A lone tyrosine sits on a strand of the regulatory protein ArsR, near an isoleucine, in a site otherwise rich in arginines and other polar residues. Here that site is the target for a nanobody. All structures and binding effects below come from calculation, not experiment.

Target sequence: MEQVNAILALAALAQSTRLETFRLLVRHEPDGLPAGDIARALAVPHNTMSTHLNILARAGLVSSERRSRLIVYRADVSRLRDLTLFLVQDCCGGNADLCAPLVEALNPCRSSEKVAP

Starting nanobody: ELQLVESGGGLVQAGGSLTVSCAASGDISNIEVMGWSRQAPGKERELVAEIDSDGDTDYADTVKGRFTISRDNAKNTLYLQMNSLKPEDTAMYYCAATQKKGGNYLEHWGQGTQVTVSG

This is the structural model for those sequences.
Amino acid sequence: MEQVNAILALAALAQSTRLETFRLLVRHEPDGLPAGDIARALAVPHNTMSTHLNILARAGLVSSERRSRLIVYRADVSRLRDLTLFLVQDCCGGNADLCAPLVEALNPCRSSEKVAP
Amino acid sequence: ELQLVESGGGLVQAGGSLTVSCAASGDISNIEVMGWSRQAPGKERELVAEIDSDGDTDYADTVKGRFTISRDNAKNTLYLQMNSLKPEDTAMYYCAATQKKGGNYLEHWGQGTQVTVSG
Repeated sequence: MEQVNAILALAALAQSTRLETFRLLVRHEPDGLPAGDIARALAVPHNTMSTHLNILARAGLVSSERRSRLIVYRADVSRLRDLTLFLVQDCCGGNADLCAPLVEALNPCRSSEKVAP
Repeated sequence: ELQLVESGGGLVQAGGSLTVSCAASGDISNIEVMGWSRQAPGKERELVAEIDSDGDTDYADTVKGRFTISRDNAKNTLYLQMNSLKPEDTAMYYCAATQKKGGNYLEHWGQGTQVTVSG
């Protein structure tokens, strides 16, 4: 992942509604949600939600497809993986003790389900 | 960015007619569908009419035969001609467009224009 794309992804997540949108869409894998359902769940106006979804899409953090006349959005977890790898890539070349707890926490056998209220 | 601006809303008597317009500006490339949705107070938004890039139209059952959607591609403007208006047509009318960019569909919405049907 290039630094410019990492900055774009970080900037897209640095807003409360966009962060909650990404987390909500992760919880709704693999089906995804249309913009109207996300807007209702987060109690934001529909056109505000569409603006946020466009920002997330440009950052590669969500993808969308057309199902009939409805646009369905899904979290792009591979972009999150790539960002995480970019942030920790220097652990292999230096201080493994710094990053070892993080690497072990990402072990699939230790994964925790993030349950929304 | 693609921007949508509605105009032409207002107060009209029952049985009357009104045309609302939506001007598209900015990045107008790859628009697949344009349409109108409406939201009355305390109600959910509902689709009113759509027109795709081939000119095919679709209407909500509640407006069929009374409303006509059209597009002027030279002006990048979407129209909704509303005839035989009823008090239940009172709502905020929103222009919407679906754009395909970078393998994704992006939804765009305008700010809305108020239509009020009295009597």

Numbering runs sequentially along each chain, not by an antibody scheme. Residues belong to the binder unless marked as the target's.

At the start, CDR3 spans the target's strands and a neighbouring helix. N104 and Y105 hydrogen-bond to target S64, T98 and E107 lie against target I71, and L106 meets target N54. In the framework, E1 and E44 form salt bridges with target R58 and R40 respectively, while R45, W109 and G110 gather around target H46 and N47. Each variant is compared with the incumbent, the best design so far.

## Variant 1

Problem: What does L106->G in CDR3 do?

Solution: Computed binding goes down. Leucine rests against target N54, whereas the glycine variant cannot be placed reliably. Losing the side chain probably removes useful surface and loosens the loop.

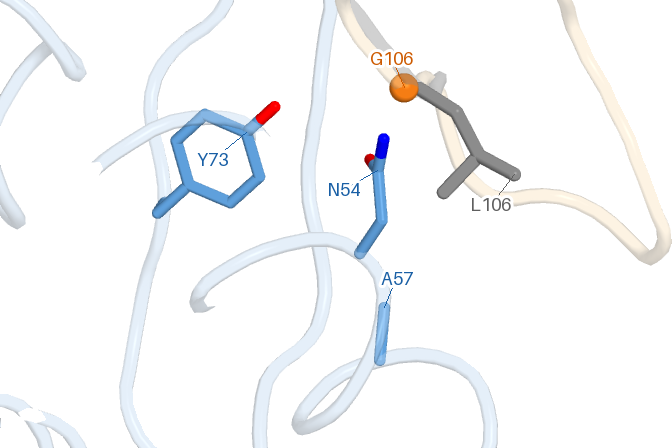
L106->G near target N54, A57 and Y73, with the old side chain gray, the new residue orange and target residues blue. These views use one predicted model apiece and draw its polar contacts as dashes; only those that persist from model to model count as bonds in the text.

## Variant 2

Problem: How does V33->Y + Y105->N, spanning CDR1 and CDR3, fare?

Solution: It comes out ahead in the prediction and becomes the incumbent. V33 only grazes target R66, but the longer tyrosine lies against it. N105 gives up the old ring's packing with target S64, E65 and R66, keeps target I71, and adds hydrogen bonding to target S64. Either replacement could account for the gain.

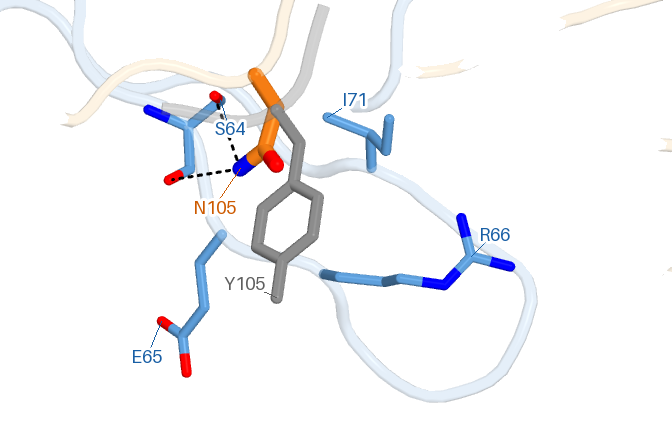
Y105->N beside target S64, E65, R66 and I71.

## Variant 3

Problem: What follows from Y33->E + L106->Y?

Solution: The pair is predicted to bind more weakly. E33 turns packing with target R66 into a salt bridge, but E50 loses its own bridge to that arginine, suggesting that the acids compete. Y106 adds target A57 to leucine's contacts with target N54 and R58, while R45 and T98 lose their packing with target H46 and I71.

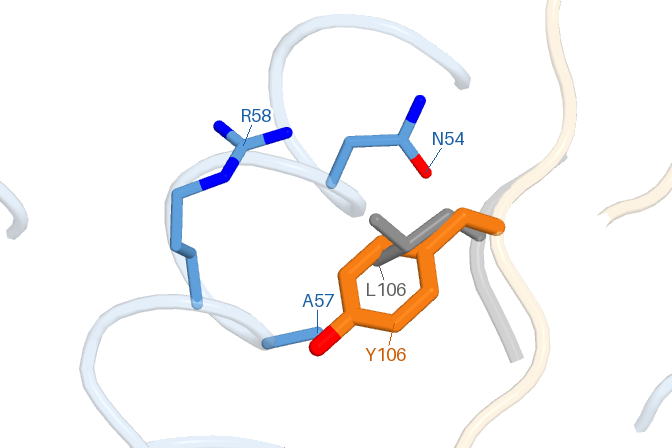
L106->Y beside target N54, A57 and R58.

## Variant 4

Problem: How does E50->A + N104->D, in CDR2 and CDR3, compare?

Solution: It is far less likely to bind, by the model, and has no dependable placement. Alanine cannot keep E50's salt bridge to target R66. Aspartate lacks the amide donor that N104 may use in bonding to the backbone of target A57. Either loss could matter.

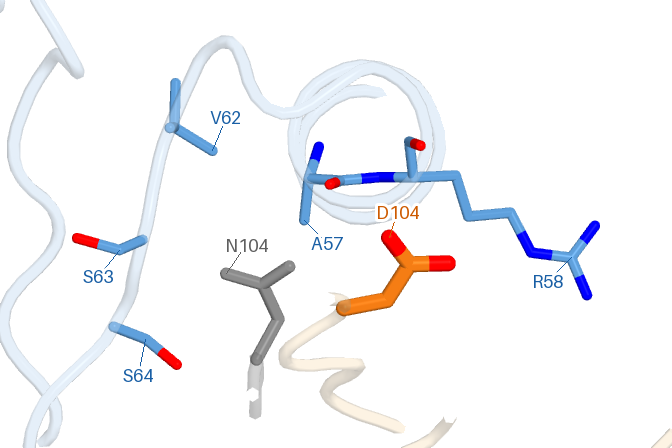
N104->D near target A57, V62, S63 and S64.

## Variant 5

Problem: What does L106->Y do alone?

Solution: Computed binding drops sharply. Leucine's fit against target N54 and R58 gives way to an uncertain pose, perhaps because the ring is too bulky. The milder loss in variant 3 hints that E33 partly offsets this replacement.

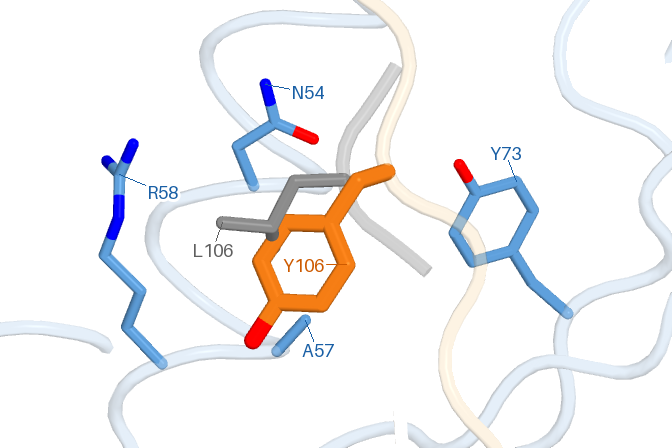
L106->Y laid onto the earlier design's pose, near target N54, A57, R58 and Y73.

## Variant 6

Problem: What about a smaller side chain, L106->T?

Solution: The calculation strongly disfavors it and settles on no clear arrangement. Threonine is shorter, more polar and branched nearer the backbone, so it probably cannot cover target N54 and R58 as leucine does.

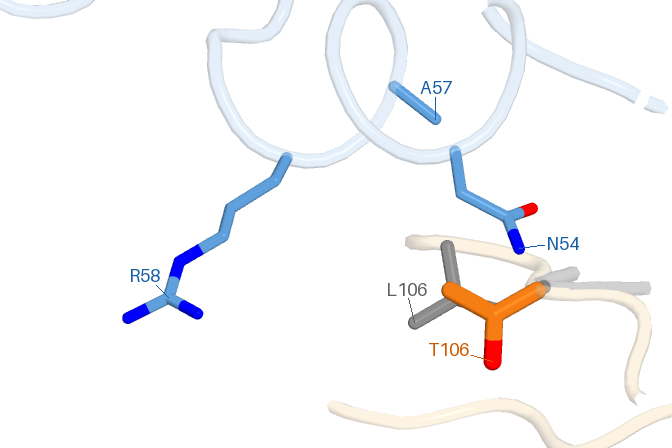
L106->T near target N54, A57 and R58.

## Variant 7

Problem: What happens with the adjacent CDR3 replacements L106->T + E107->V?

Solution: This variant falls far behind in the prediction. The incumbent's E107 lies against target I71 and bonds through its backbone to target N54, but the new contacts cannot be trusted. Since L106->T alone is enough for a large loss, valine's share is unknown.

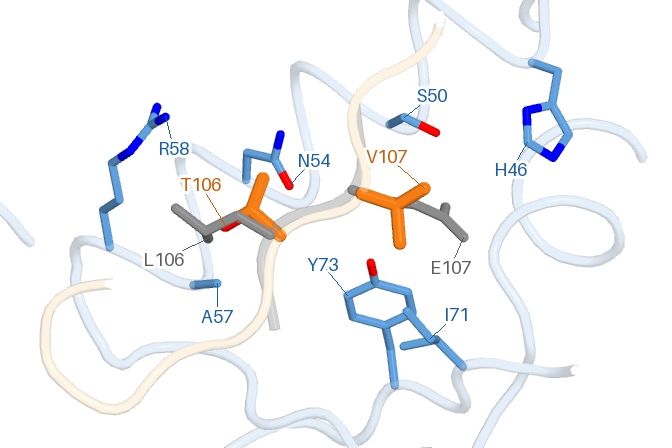
L106->T + E107->V overlaid on the earlier pose, near target S50, N54, R58 and I71.

## Variant 8

Problem: What is the effect of removing two acids, D58->N + E107->L?

Solution: Much weaker binding is predicted, with no convincing pose. In CDR2, D58 forms a salt bridge with target R69 that neutral asparagine cannot reproduce. Leucine removes the polar tip of E107, which lies beside target I71. The two effects cannot be separated.

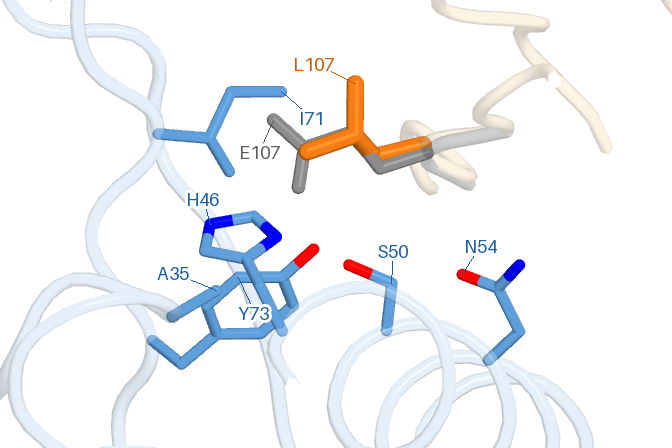
E107->L overlaid on the earlier pose, near target S50, N54, I71 and Y73.

## Variant 9

Problem: How does K101->F in CDR3 fare?

Solution: It is predicted to bind much more tightly and becomes the incumbent. Lysine has no lasting partner, whereas phenylalanine lies against target R58. An aromatic face suits arginine's flat, charged group, and removing a nearby positive charge may also help. N104 shifts from target A57 to the strand, touching target S63 and bonding to the backbone of target V62 and S64, while N105 loses a bond to that backbone.

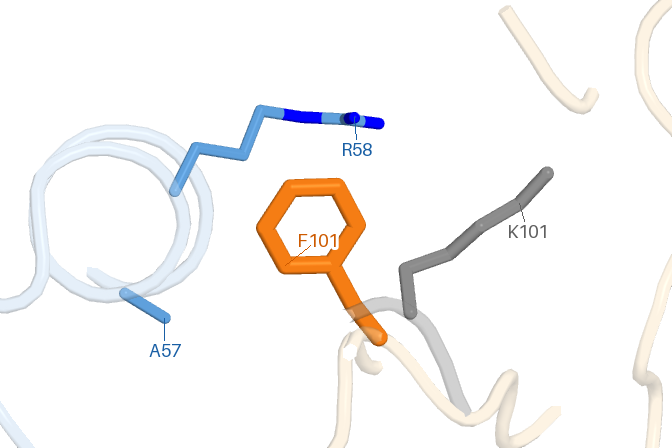
K101->F beside target A57 and R58.

## Variant 10

Problem: What does Y59->D in CDR2 do?

Solution: Computed binding stays about level, so tyrosine remains. Both residues hydrogen-bond to target R69 through their backbone, which probably makes the side chain unimportant.

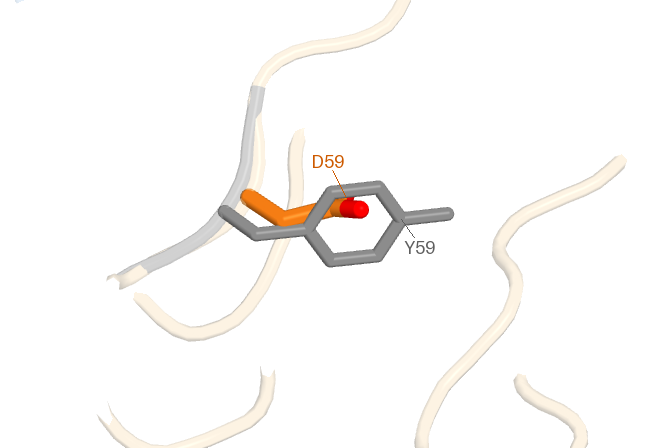
Y59->D, with no target residue close enough to draw.

## Variant 11

Problem: What follows from T98->V + N105->L in CDR3?

Solution: The calculation favors the pair, which is carried forward. Valine keeps threonine's contact with target I71 but has a methyl in place of the hydroxyl. L105 gives up a side-chain hydrogen bond to target S64, keeps the backbone one, and reaches target E65 and R66 as well as I71. E107 now touches and hydrogen-bonds to target Y73. Better nonpolar cover around target I71 is a plausible cause, though neither replacement is tested alone.

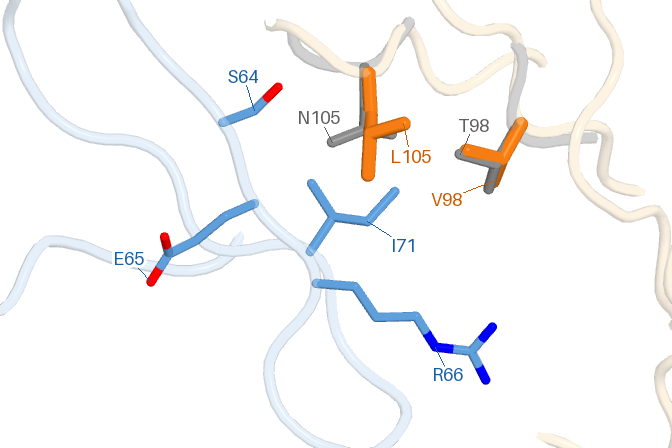
T98->V + N105->L near target S64, E65, R66 and I71.

## Variant 12

Problem: How does N104->T + E107->D compare?

Solution: Computed binding falls steeply. T104 touches target A57 instead of bonding to the strand backbone. D107 keeps target N54 and I71 but loses target Y73, probably because it is one carbon shorter. F101 and L105 also part from target R58 and R66 respectively.

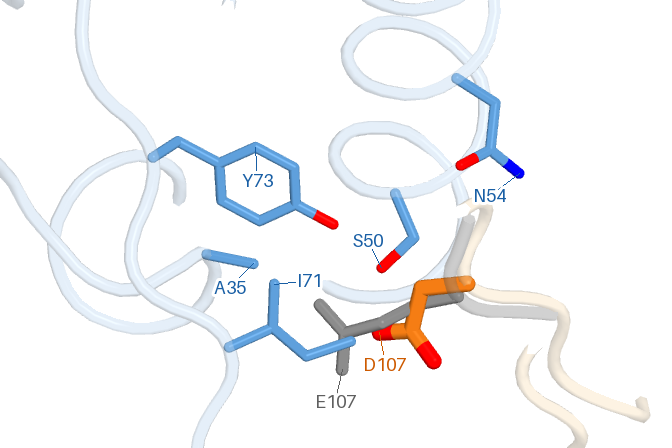
E107->D near target N54, I71 and Y73.

## Variant 13

Problem: What does a positive charge, Y59->R, do?

Solution: The prediction hardly moves, and the incumbent stays. The backbone hydrogen bond to target R69 fades to a glancing contact, suggesting that even this bond contributes little.

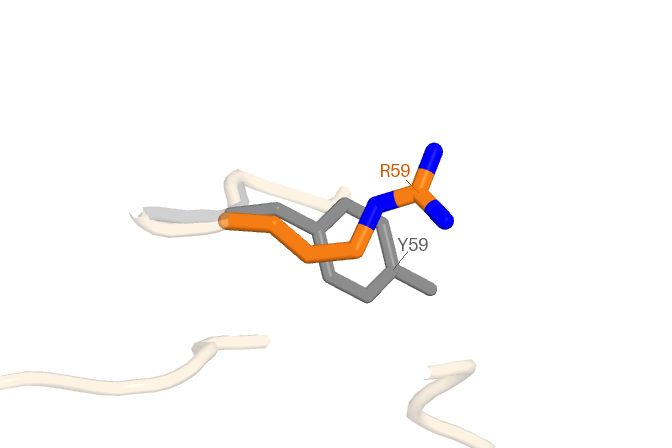
Y59->R, with no target residue within drawing range.

## Variant 14

Problem: What happens with L105->Y + L106->D?

Solution: The model finds it much less likely to bind. Y105 keeps leucine's contacts and adds packing with target S64. D106 stays beside target N54 and forms a salt bridge with target R58, but E1 loses its bridge there, and N104 loses its bond to target V62. The new charge pair seems to displace an existing one.

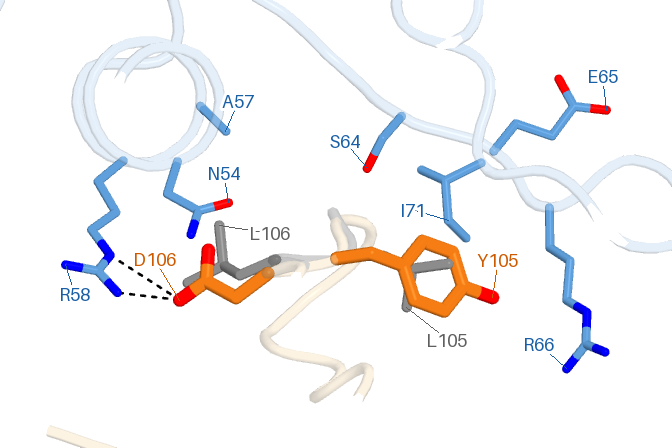
L105->Y + L106->D near target N54, R58, S64, R66 and I71.

## Variant 15

Problem: How does a neutral amide, Y59->N, fare?

Solution: It roughly ties with the incumbent in the prediction and is not adopted. The backbone bond to target R69 persists, and side-chain chemistry again appears to matter little here.

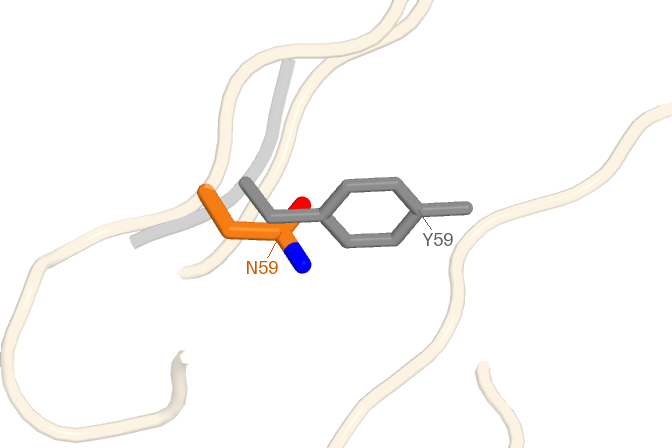
Y59->N, with no target residue near enough to show.

## Variant 16

Problem: What is the effect of E107->Y + H108->N in CDR3?

Solution: It is predicted to bind far more weakly. Y107 retains target N54 and I71 but lacks glutamate's contacts with target Y73. Position 108 only brushes the target before and after. L105 loses its packing along target E65, R66 and I71, so the larger ring may be displacing the loop, although a role for N108 cannot be excluded.

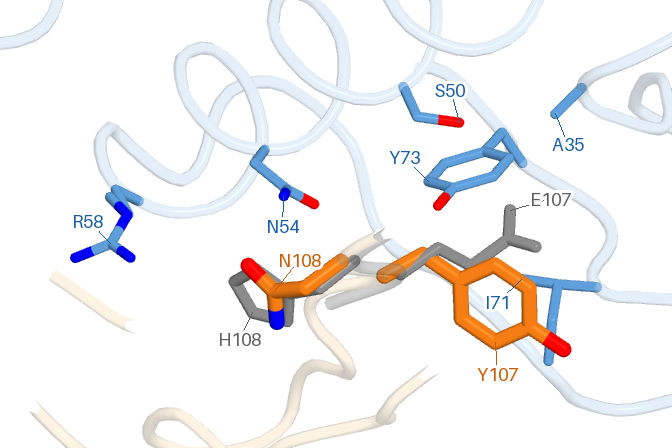
E107->Y + H108->N near target N54, R58, I71 and Y73.

## Variant 17

Problem: What does L106->D do alone?

Solution: It comes out far behind in the prediction. Aspartate again trades leucine's packing with target R58 for a salt bridge while E1 loses its own, and L105 lifts away from target E65 and R66. This replacement could therefore explain variant 14 without any harm from Y105. Leucine's shape apparently matters more here than a complementary charge.

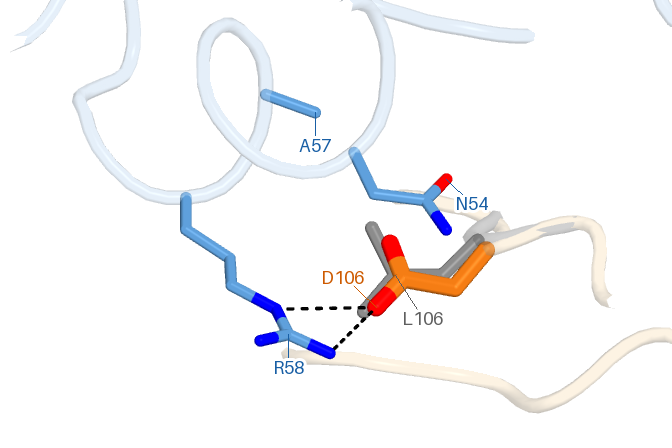
L106->D beside target N54, A57 and R58.

## Variant 18

Problem: How does L105->Y + E107->L compare?

Solution: It is heavily disfavored by the calculation. L107 keeps the backbone bond to target N54 but leaves target I71 and Y73 for target S50. Y105 lacks leucine's contact with target R66, and W109 loses target H46. Glutamate's missing polar tip is a plausible cause, but it is not isolated.

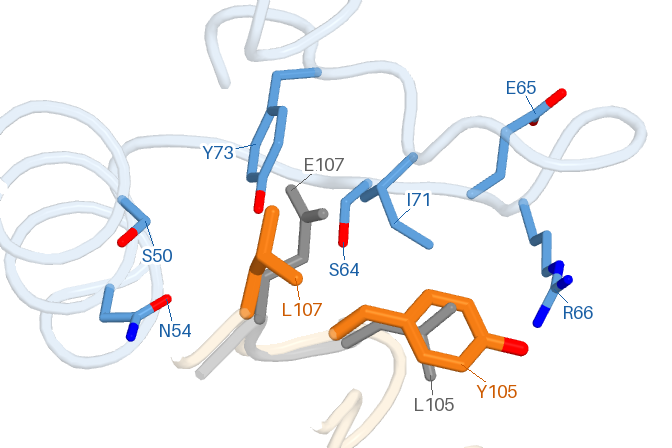
L105->Y + E107->L near target S50, N54, R66, I71 and Y73.

## What the target asks of a binder

The best design is variant 11, which carries V33->Y + T98->V + K101->F + Y105->L relative to the start and is predicted to bind much more tightly.

Final sequence: ELQLVESGGGLVQAGGSLTVSCAASGDISNIEYMGWSRQAPGKERELVAEIDSDGDTDYADTVKGRFTISRDNAKNTLYLQMNSLKPEDTAMYYCAAVQKFGGNLLEHWGQGTQVTVSG

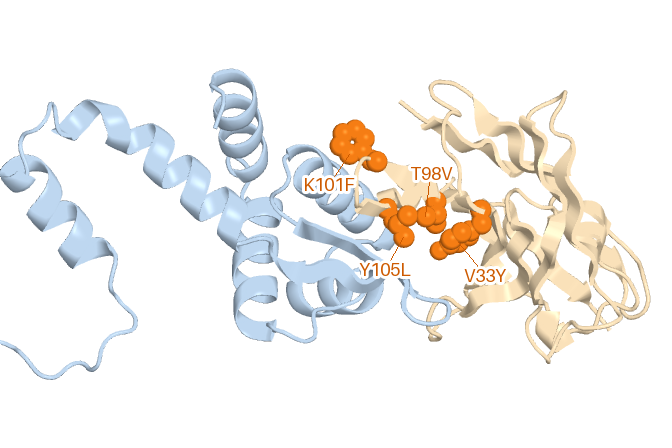
The final complex, with the target pale blue, the binder pale orange and side chains that differ from the start as orange spheres.

The predictions favor a CDR3 that lays nonpolar side chains across the site. The clearest gain is phenylalanine at 101, against target R58. Leucine at 106, against target N54 and R58, is preferred to glycine, threonine, tyrosine and aspartate. V98 and L105 around target I71, and Y33 against target R66, also belong to favored designs, though each arrives in a paired replacement.

The model also favors keeping particular polar groups: N104 along the backbone of target V62 and S64, E107 reaching target Y73, and the acids E50 and D58 facing target R66 and R69. That evidence likewise comes from pairs. The framework completes the interface, with E1 and E44 opposite target arginines and R45 and W109 against target H46 and N47. Position 59 tolerates acidic, basic and neutral side chains.

By these predictions, the changes to avoid are altering the shape of L106, shortening or neutralizing E107, and adding an acid beside a target arginine that already has a salt-bridge partner.